Designing a minibinder against a GGDEF domain

The site on this GGDEF domain-containing protein from Liquorilactobacillus nagelii posed a mixed chemical problem. Its strands offered backbone hydrogen bonds, while its side chains set hydrophobic patches beside charges of both signs. A binder had to cover the former without stranding the latter.

Target sequence: MMIDLDNFKRVNDQFGHLEGNHLLQAFAKKLRLYFEVRYHEKVRVFRFGGEEFCIVLKGVTIDDAYATIWEFEELLKKEDYLTTGGQSVVISFSGGIARADPENNIHEAIRNADAAVYLAKSNGRAQIICPDCSID

Starting binder, 79 residues: NDDNLVFILVWFPGSPRDPEDREGIIGLLAYLVLAWWRGDPSVNKLFEEFESLVDDDFDDEEYEEKVERFIELFEERLQ

Predicted starting complex, target first:
Amino acid sequence: MMIDLDNFKRVNDQFGHLEGNHLLQAFAKKLRLYFEVRYHEKVRVFRFGGEEFCIVLKGVTIDDAYATIWEFEELLKKEDYLTTGGQSVVISFSGGIARADPENNIHEAIRNADAAVYLAKSNGRAQIICPDCSID
Amino acid sequence: NDDNLVFILVWFPGSPRDPEDREGIIGLLAYLVLAWWRGDPSVNKLFEEFESLVDDDFDDEEYEEKVERFIELFEERLQ
């Protein structure tokens, strides 16, 4: 589930930037742990922007990567974030996945994943777009 | 096969980054990831510092300042 912009704005309006930052931090910790427990040294997780994160997987198939982030999304839908004031917020995200040949197109692959995220947001959010995944 | 990298970008709804800064961070990430792929230890400290931003308790202004500093360091290494 995506955080509705209104719901996220409501958290910031009611409890300030500190609560919004706590929500973002909680999301980041869950994301990092979920991937690090599974992939160990094959994964690195970065904050790509203020509300954007990048997961880089080394030697993992794109279909396995897709399955893992989809499983994380399902787990996240089952758990609510509780604000300091006790309000329940359902957290979701949009995702974009791309594969790179490390020697040829890392820069382009990051751009492709970024474009996939933008497409997911345009299509109604709360979805993960993976153009290179095997879906027939 | 296992000779690949996979990037998963995740958007958590809120304020988007300034579009003009996106190419800087893409370049930094590409540089760090290529060095990581090649097993090049020369970037380890910068890599660890950049990673530490993931779940630290920074406000928006502090986060933007740290990212700008990392981009500047990256651009210096290209020279």
């Amino acid at each position: 589930m995506m955080i509705d912009l209104d719901n996220f704005k409501r958290v910031n309006d009611q409890f300030g930037h500190l609560e919004g930052n706590h929500l973002l931090q909680a999301f980041a910790k869950k994301l990092r742990l979920y991937f690090e427990v599974r992939y160990h040294e094959k994964v690195r997780v970065f904050r790509f922007g203020g509300e954007e994160f990048c997961i880089v997987l080394k030697g993992v198939t794109i279909d396995d990567a897709y399955a893992t982030i989809w499983e994380f999304e399902e787990l996240l839908k089952k758990e609510d974030y509780l604000t300091t004031g006790g309000q329940s917020v359902v957290i979701s995200f949009s995702g974009g996945i791309a594969r790179a040949d490390p020697e040829n197109n890392i820069h382009e692959a990051i751009r492709n994943a970024d474009a996939a995220v933008y497409l997911a947001k345009s299509n109604g959010r709360a979805q993960i777009i993976c153009p290179d995944c095997s879906i027939d | 096969n296992d000779d690949n990298l996979v990037f998963i970008l995740v958007w958590f709804p809120g304020s988007p980054r300034d579009p003009e800064d996106r190419e800087g961070i893409i370049g930094l990430l590409a540089y760090l990831v290529l060095a990581w792929w090649r097993g090049d230890p020369s970037v380890n400290k910068l890599f660890e510092e950049f990673e530490s931003l993931v779940d630290d308790d920074f406000d928006d202004e502090e986060y933007e300042e740290k990212v700008e500093r990392f981009i500047e360091l990256f651009e210096e290494r290209l020279q």

All structures and binding outcomes here were computed predictions, not measurements. The starting binder laid its first strand between target strands, with its helices covering the neighbouring surface. Each round mutated the working design, the best binder up to that point.

Round 1. Carrying N4T/G14N/Y63I, the binder was predicted to attach about as firmly as the starting design. Its Asn14 gained hydrogen bonds to target Glu51, but Thr4 lost one to the backbone of target Val60, and Ile63, lacking a hydroxyl, lost those to target Arg47 and Gly49. These changes may have cancelled, and none was kept.

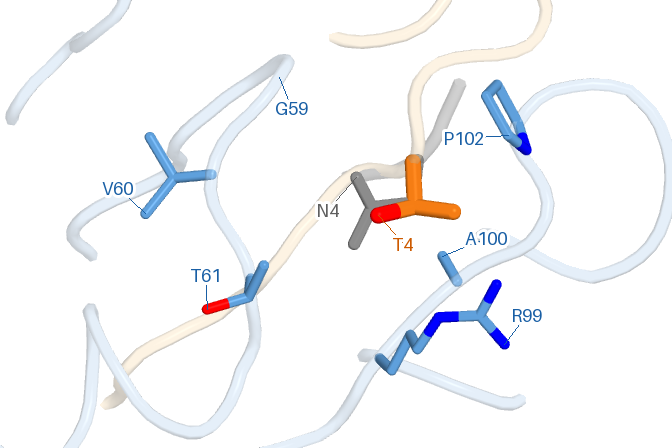
N4T near target Gly59, Val60 and Arg99, with the old side chain gray, the new one orange and target residues blue. These views use one predicted model apiece and draw its polar contacts as dashes; the text goes by what most predictions agree on, which may be fewer bonds.

Round 2. Predicted binding after F12R/W36D/D55Y was worse than that of the working design. The binder's Arg12 and Asp36 formed salt bridges with target Glu51 and Arg44, but the rings they replaced had covered target Leu23, Leu24, Phe27, Ile91, Val43 and Val56. Tyr55 also gave up a salt bridge to target Arg32. The new ion pairs probably could not repay the lost hydrophobic burial.

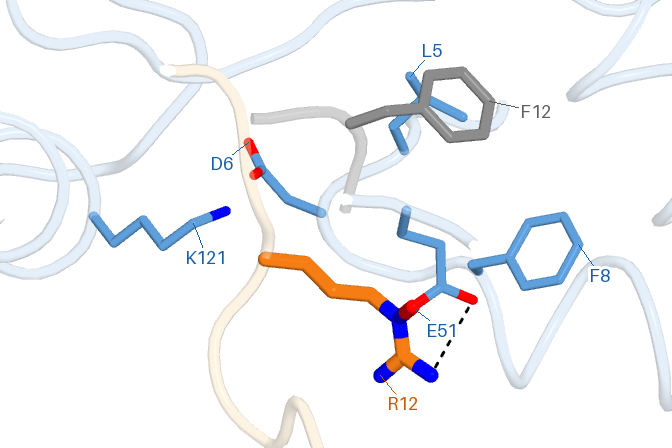
F12R near target Phe8 and Glu51, with the old binder laid onto the new pose.

Round 3. The computed outcome for W37K/D57H was a loss. The binder's Trp37 had rested against target Lys58 and Pro102, whereas Lys37 only hydrogen-bonded to the Pro102 backbone. His57 made no lasting contact where aspartate had made little. Replacing a broad ring with a positive charge near a target lysine was a plausible cause.

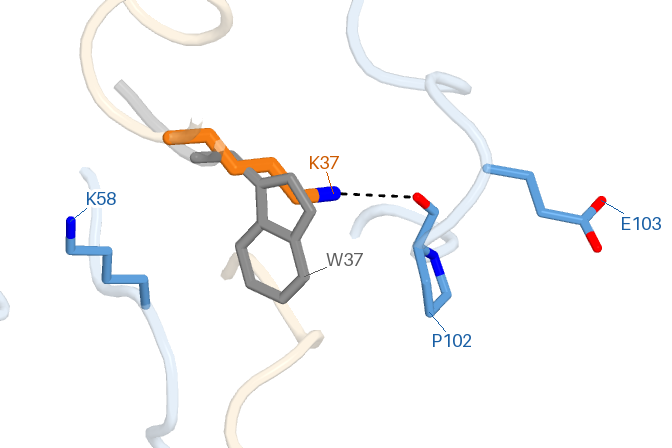
W37K beside target Lys58, Pro102 and Glu103.

Round 4. With R22D/L29N, the binder was expected to attach far less firmly, and no reliable pose emerged. Its Arg22 had paired with target Glu52 and Asp114, and its Leu29 had nestled among target Phe46, Phe48, Cys54 and Ile110. An acid facing acids and an amide in a greasy pocket could each have done the damage.

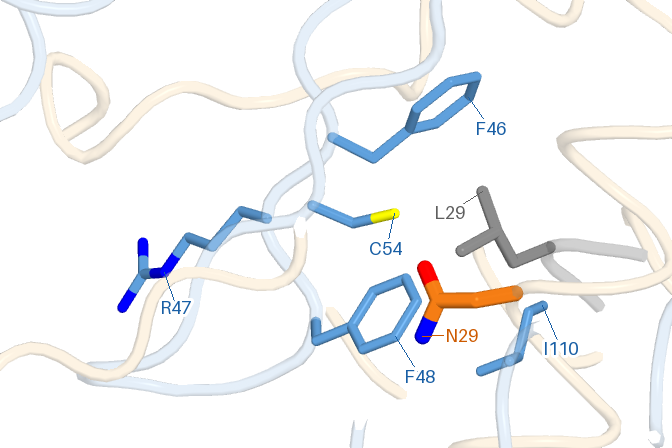
L29N with target Phe46, Phe48, Cys54 and Ile110.

Round 5. Modelled binding after L5R/F12M/D57N was far worse than the working design's. The binder's Leu5 had touched target Lys58, Pro102 and Ile106 and bonded to the Ala100 backbone; Arg5 merely grazed that area. Met12 left the hydrophobic patch around target Phe27 for Glu51, Glu52 and Phe53, while Asn57 stayed peripheral. Both ends of the binder strand seemed to have lost their anchors.

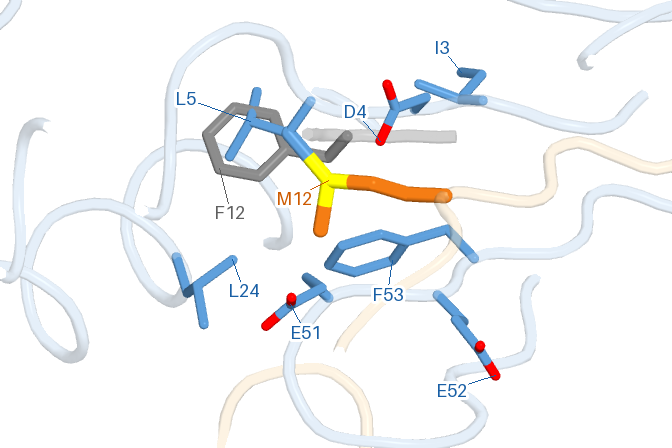
F12M near target Glu51, Glu52 and Phe53, with the old binder overlaid on the new pose.

Round 6. For F7M/P13M/V33M, the prediction was a loss. The binder's Phe7 had sat among target Val56, Ile106, Ala109 and Ile110, but Met7 lay against Val60, Thr61 and Ile62 and switched backbone partner from Ala98 to Leu57, suggesting a displaced strand. Met13 kept proline's contact with target Leu5. Met33 added target Ile106 and Ile110 to valine's contact with Val56, but the set was dropped.

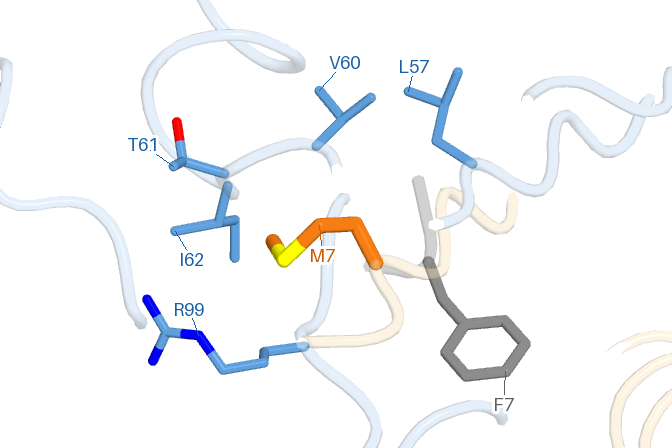
F7M near target Leu57, Val60, Thr61 and Ile62, with the old binder overlaid on the new pose.

Round 7. Carrying V6T/R17L/E51L, the binder was predicted to hold far less firmly. Its Thr6 lost valine's contacts with target Ile62 and Ala65 and bonded to the backbone of Ala100 instead of Leu57. Leu51 forfeited a salt bridge to target Arg44, and position 17 remained marginal. Though similar to valine in shape, threonine may have been too polar for this spot.

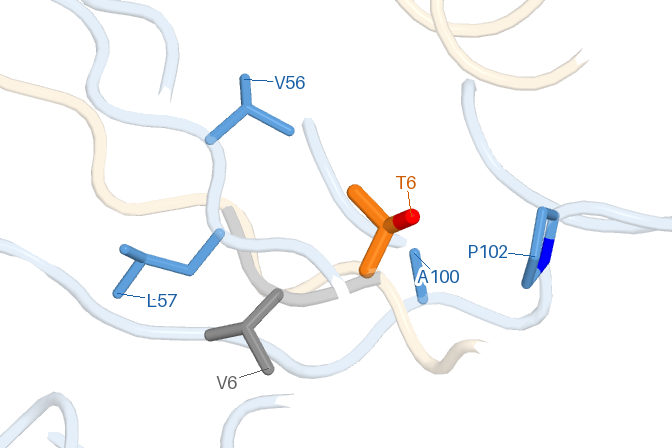
V6T near target Leu57 and Ala100, with the old binder overlaid on the new pose.

Round 8. Binding after E51D/D57Y was computed to be worse than that of the working design. The binder's shorter Asp51 kept the salt bridge to target Arg44 and added one to Arg32, but no longer lay against Phe46. Tyr57 found no stable partner. The contacts did not clearly explain the decline.

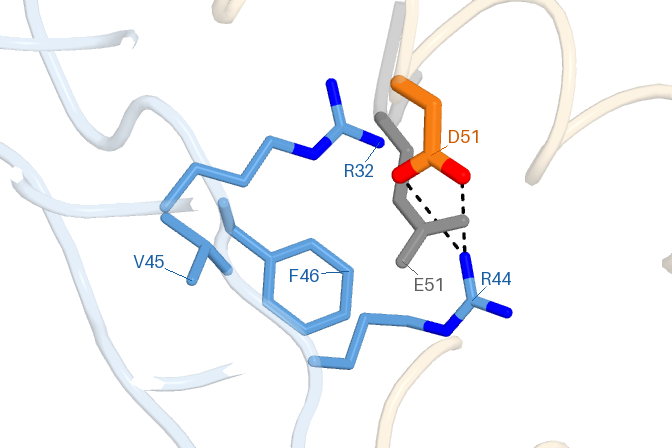
E51D with target Arg32, Arg44 and Phe46.

Round 9. The modelled outcome for L9Q/V10L/F50E was a loss. The binder's Gln9 abandoned leucine's contacts with target Phe48, Cys54 and Ala113 and, along with Leu10, engaged the target's N-terminal residues. Leu10 kept valine's contact with target Phe27 but not Phe93. Glu50 stayed against target Phe46 and paired with Arg44. The new contacts perhaps reflected a rearranged interface that compensated poorly for a polar residue in the strand.

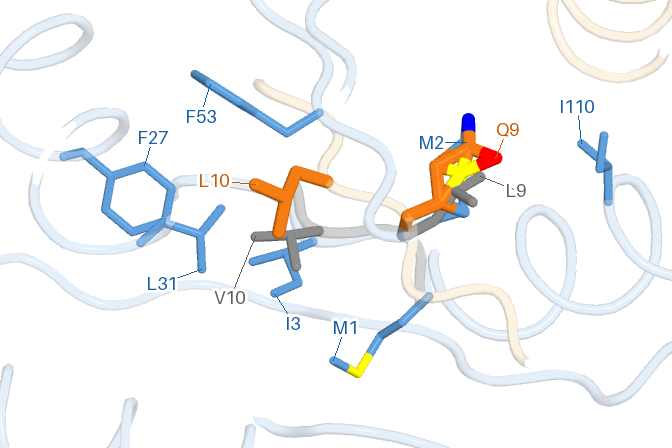
L9Q/V10L with target Met1, Met2, Ile3, Phe27 and Phe53.

Round 10. With W11R/D55E, the binder was predicted to attach more firmly, and this became the working design. Its Arg11 preserved tryptophan's backbone bond to target Ser94 and contact with Val117 while adding a salt bridge to Glu52. The longer Glu55 kept its bridge to target Arg32 and added contact with Ala28. Both appeared to suit the local charge while retaining nonpolar contact, though their shares could not be separated.

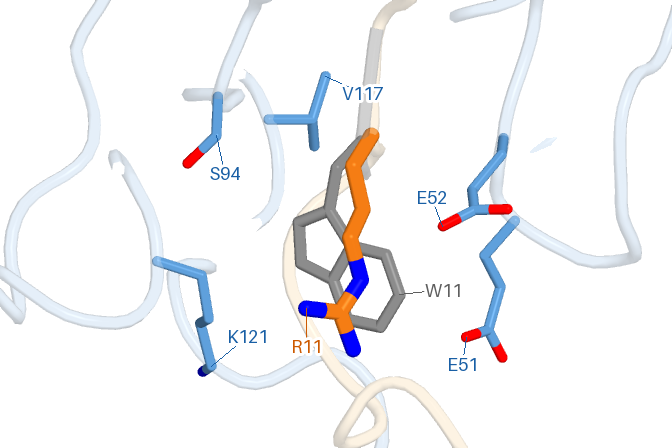
W11R with target Glu52, Ser94, Val117 and Lys121.

Round 11. Predicted binding after F50H/F58V/D59Y was far worse than that of the new working design. The binder's His50 still touched target Phe46 and added a bond to the Arg47 backbone, Val58 remained marginal, and Tyr59 reached target Gly50. Elsewhere, the binder's Glu51 came near target Glu36, and its Arg22 and Ile26 left target Phe48. Repulsion and looser packing may have contributed, but the mutated residues' own contacts did not explain so large a drop.

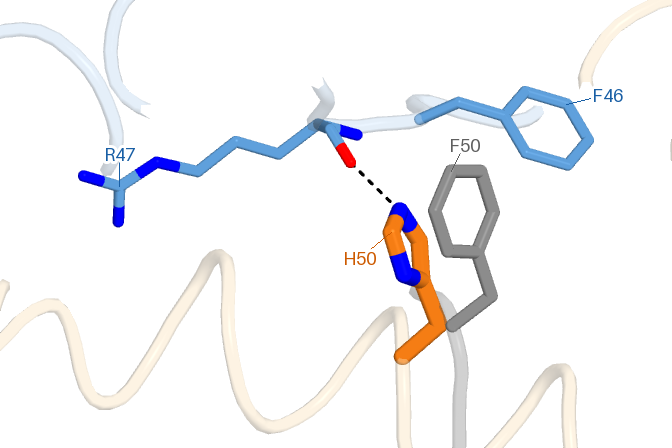
F50H beside target Phe46 and Arg47.

Round 12. The computed outcome for P13G/V33M/F47L was a gain, and all three were carried forward. The binder's Met33 reached target Phe46 as well as Val56, and Leu47 maintained phenylalanine's contacts with target Arg44 and Phe46. Gly13 largely gave up proline's contacts, including target Leu5, Ser92 and Phe93. Fuller coverage of Phe46 or a freer loop might have helped, although V33M had also been part of the losing set in round 6.

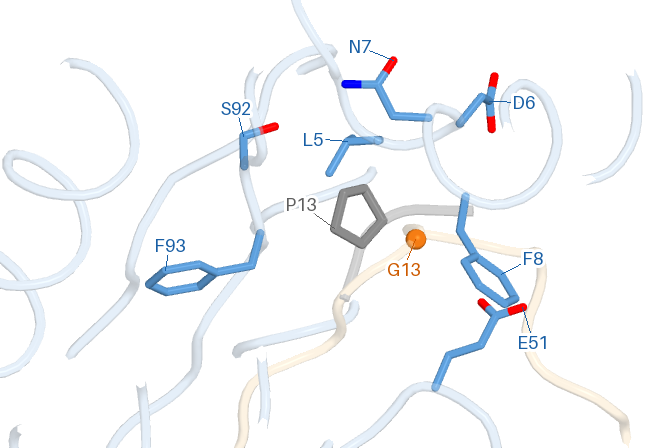
P13G near target Leu5, Asp6, Phe8, Ser92 and Phe93.

Round 13. Carrying S15M/W36M/F58Y, the binder was expected to hold far less firmly. Its Met36 retained target Val43, Arg44 and Val56 but lost tryptophan's contacts with Lys42 and Lys58. Met15 reached target Tyr118, and Tyr58 traded contact with target Arg47 for a backbone bond to Asn21. As in round 2, the loss of the broad indole was a suspect.

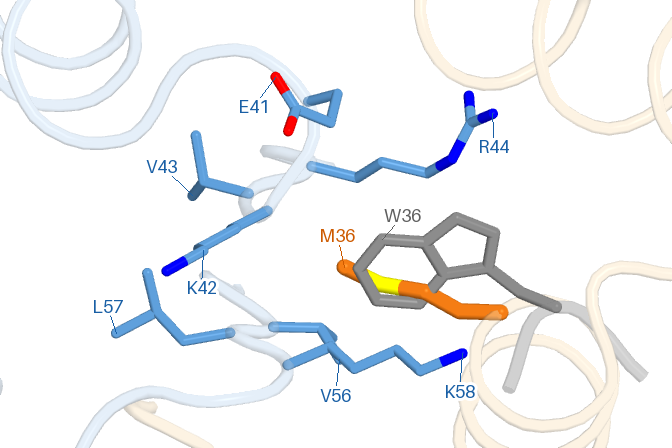
W36M with target Lys42, Val43, Arg44, Val56 and Lys58.

Round 14. Modelled binding after L5S/P16Y/F58M was far worse than the working design's. The binder's Ser5 kept the backbone bond to target Ala100 but shed leucine's contacts with Lys58, Pro102 and Ile106. Tyr16 gained target Tyr118, while Met58 only brushed target Arg47, where phenylalanine had rested. Together with round 5, this suggested that position 5 needed a hydrophobic side chain.

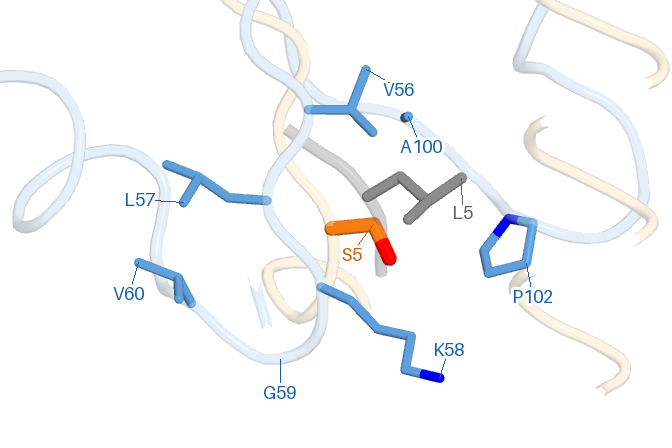
L5S with target Lys58, Ala100 and Pro102.

Round 15. For R17L/D57P/Y63H, the predicted outcome was a loss. The binder's His63 still bonded to the target Gly49 backbone, but lost tyrosine's bond to Arg47 and contact with Gly50. Pro57 withdrew from target Gln25, while Leu17 picked up Gly49. The smaller ring and stiffer loop may have fitted this edge less well.

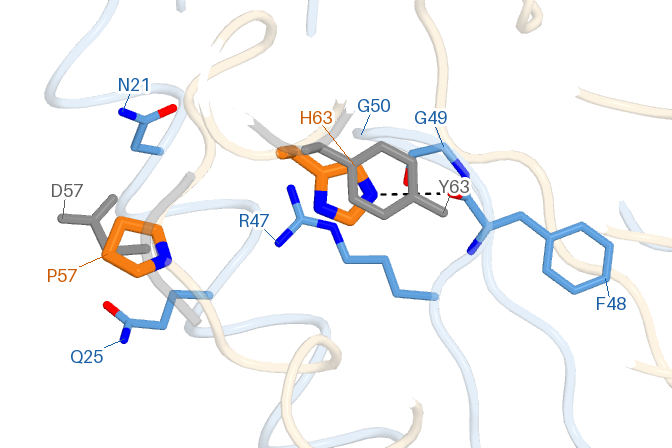
Y63H/D57P with target Asn21, Gln25, Arg47, Gly49 and Gly50.

Round 16. With G24R/D59S/D60P, the binder was predicted to attach more firmly, giving a new working design. Its Pro60, early in the third helix, settled against target Leu24, Gly50 and Glu51, where aspartate had hardly reached. Ser59 stayed marginal, and position 24 remained without steady contact. Elsewhere, the binder's Arg11 gained a salt bridge to target Asp114. Proline suits the start of a helix, and removing acids near target Glu51 may also have helped.

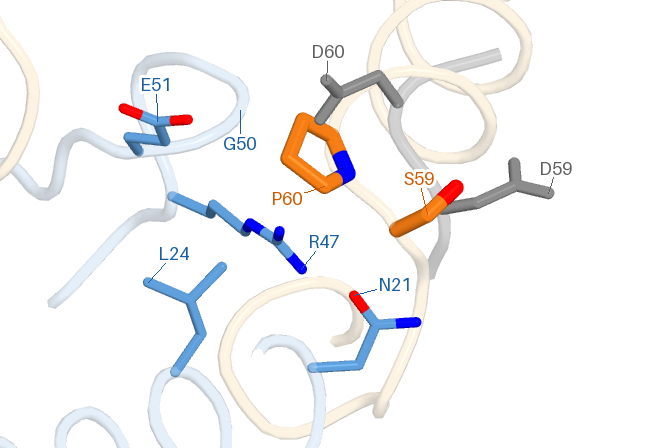
D60P/D59S with target Asn21, Leu24, Arg47, Gly50 and Glu51.

Round 17. Computed binding after L9F/S15R/D57G was about on par with the working design's, which was retained. The binder's Phe9 occupied leucine's pocket by target Phe48, Cys54 and Ala113, adding Glu52 and Ile110 but losing Asp114. Arg15, like serine, found no lasting partner, and Gly57 loosened contact with target Asn21 and Gln25. The pocket appeared to tolerate a larger hydrophobe.

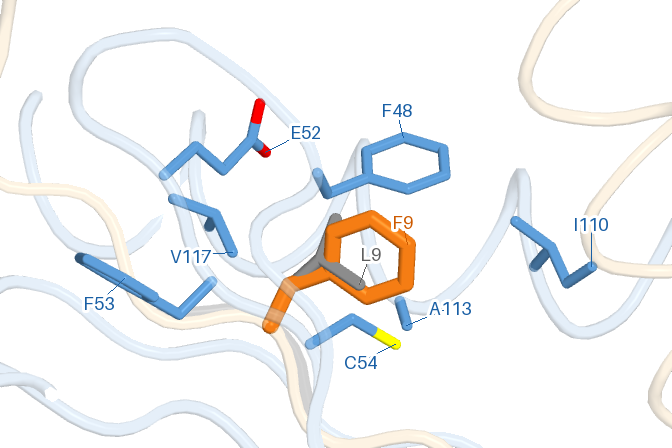
L9F with target Phe48, Glu52, Cys54, Ile110 and Ala113.

The best design overall came from round 16 and carried W11R/P13G/G24R/V33M/F47L/D55E/D59S/D60P. It was predicted to bind far better than the start, with a confidently modelled interface.

Final sequence: NDDNLVFILVRFGGSPRDPEDRERIIGLLAYLMLAWWRGDPSVNKLLEEFESLVEDDFSPEEYEEKVERFIELFEERLQ

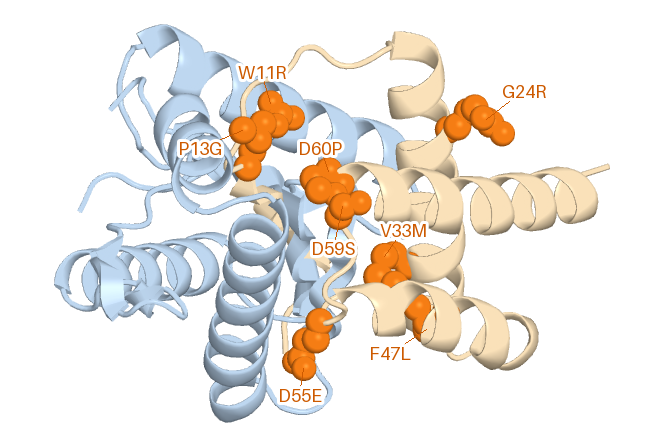
The final complex, with the target pale blue, the binder pale orange and side chains that differ from the start as orange spheres.

Because mutations always came in groups, the lessons for single positions remained inferences. The predictions favored a binder strand that paired with the target's backbone on both sides and carried hydrophobic side chains from Leu5 through Val10, with Phe12 covering the patch around target Phe27. On the binder's first helix, they favored Leu29 against target Phe46 and Phe48, and broad rings at Trp36 and Trp37 beside target Lys58. Binder Met33, Leu47 and Phe50 further covered target Phe46, while Pro60 and Tyr63 fitted the turn around target Gly50.

Charge was favored where it met its complement: binder Arg11 and Arg22 facing target Glu52 and Asp114, and binder Glu51 and Glu55 facing target Arg44 and Arg32. The predictions argued against polar residues at the hydrophobic anchors, an acid facing the target's acidic pair, and giving up a well-buried ring for an extra salt bridge or hydrogen bond.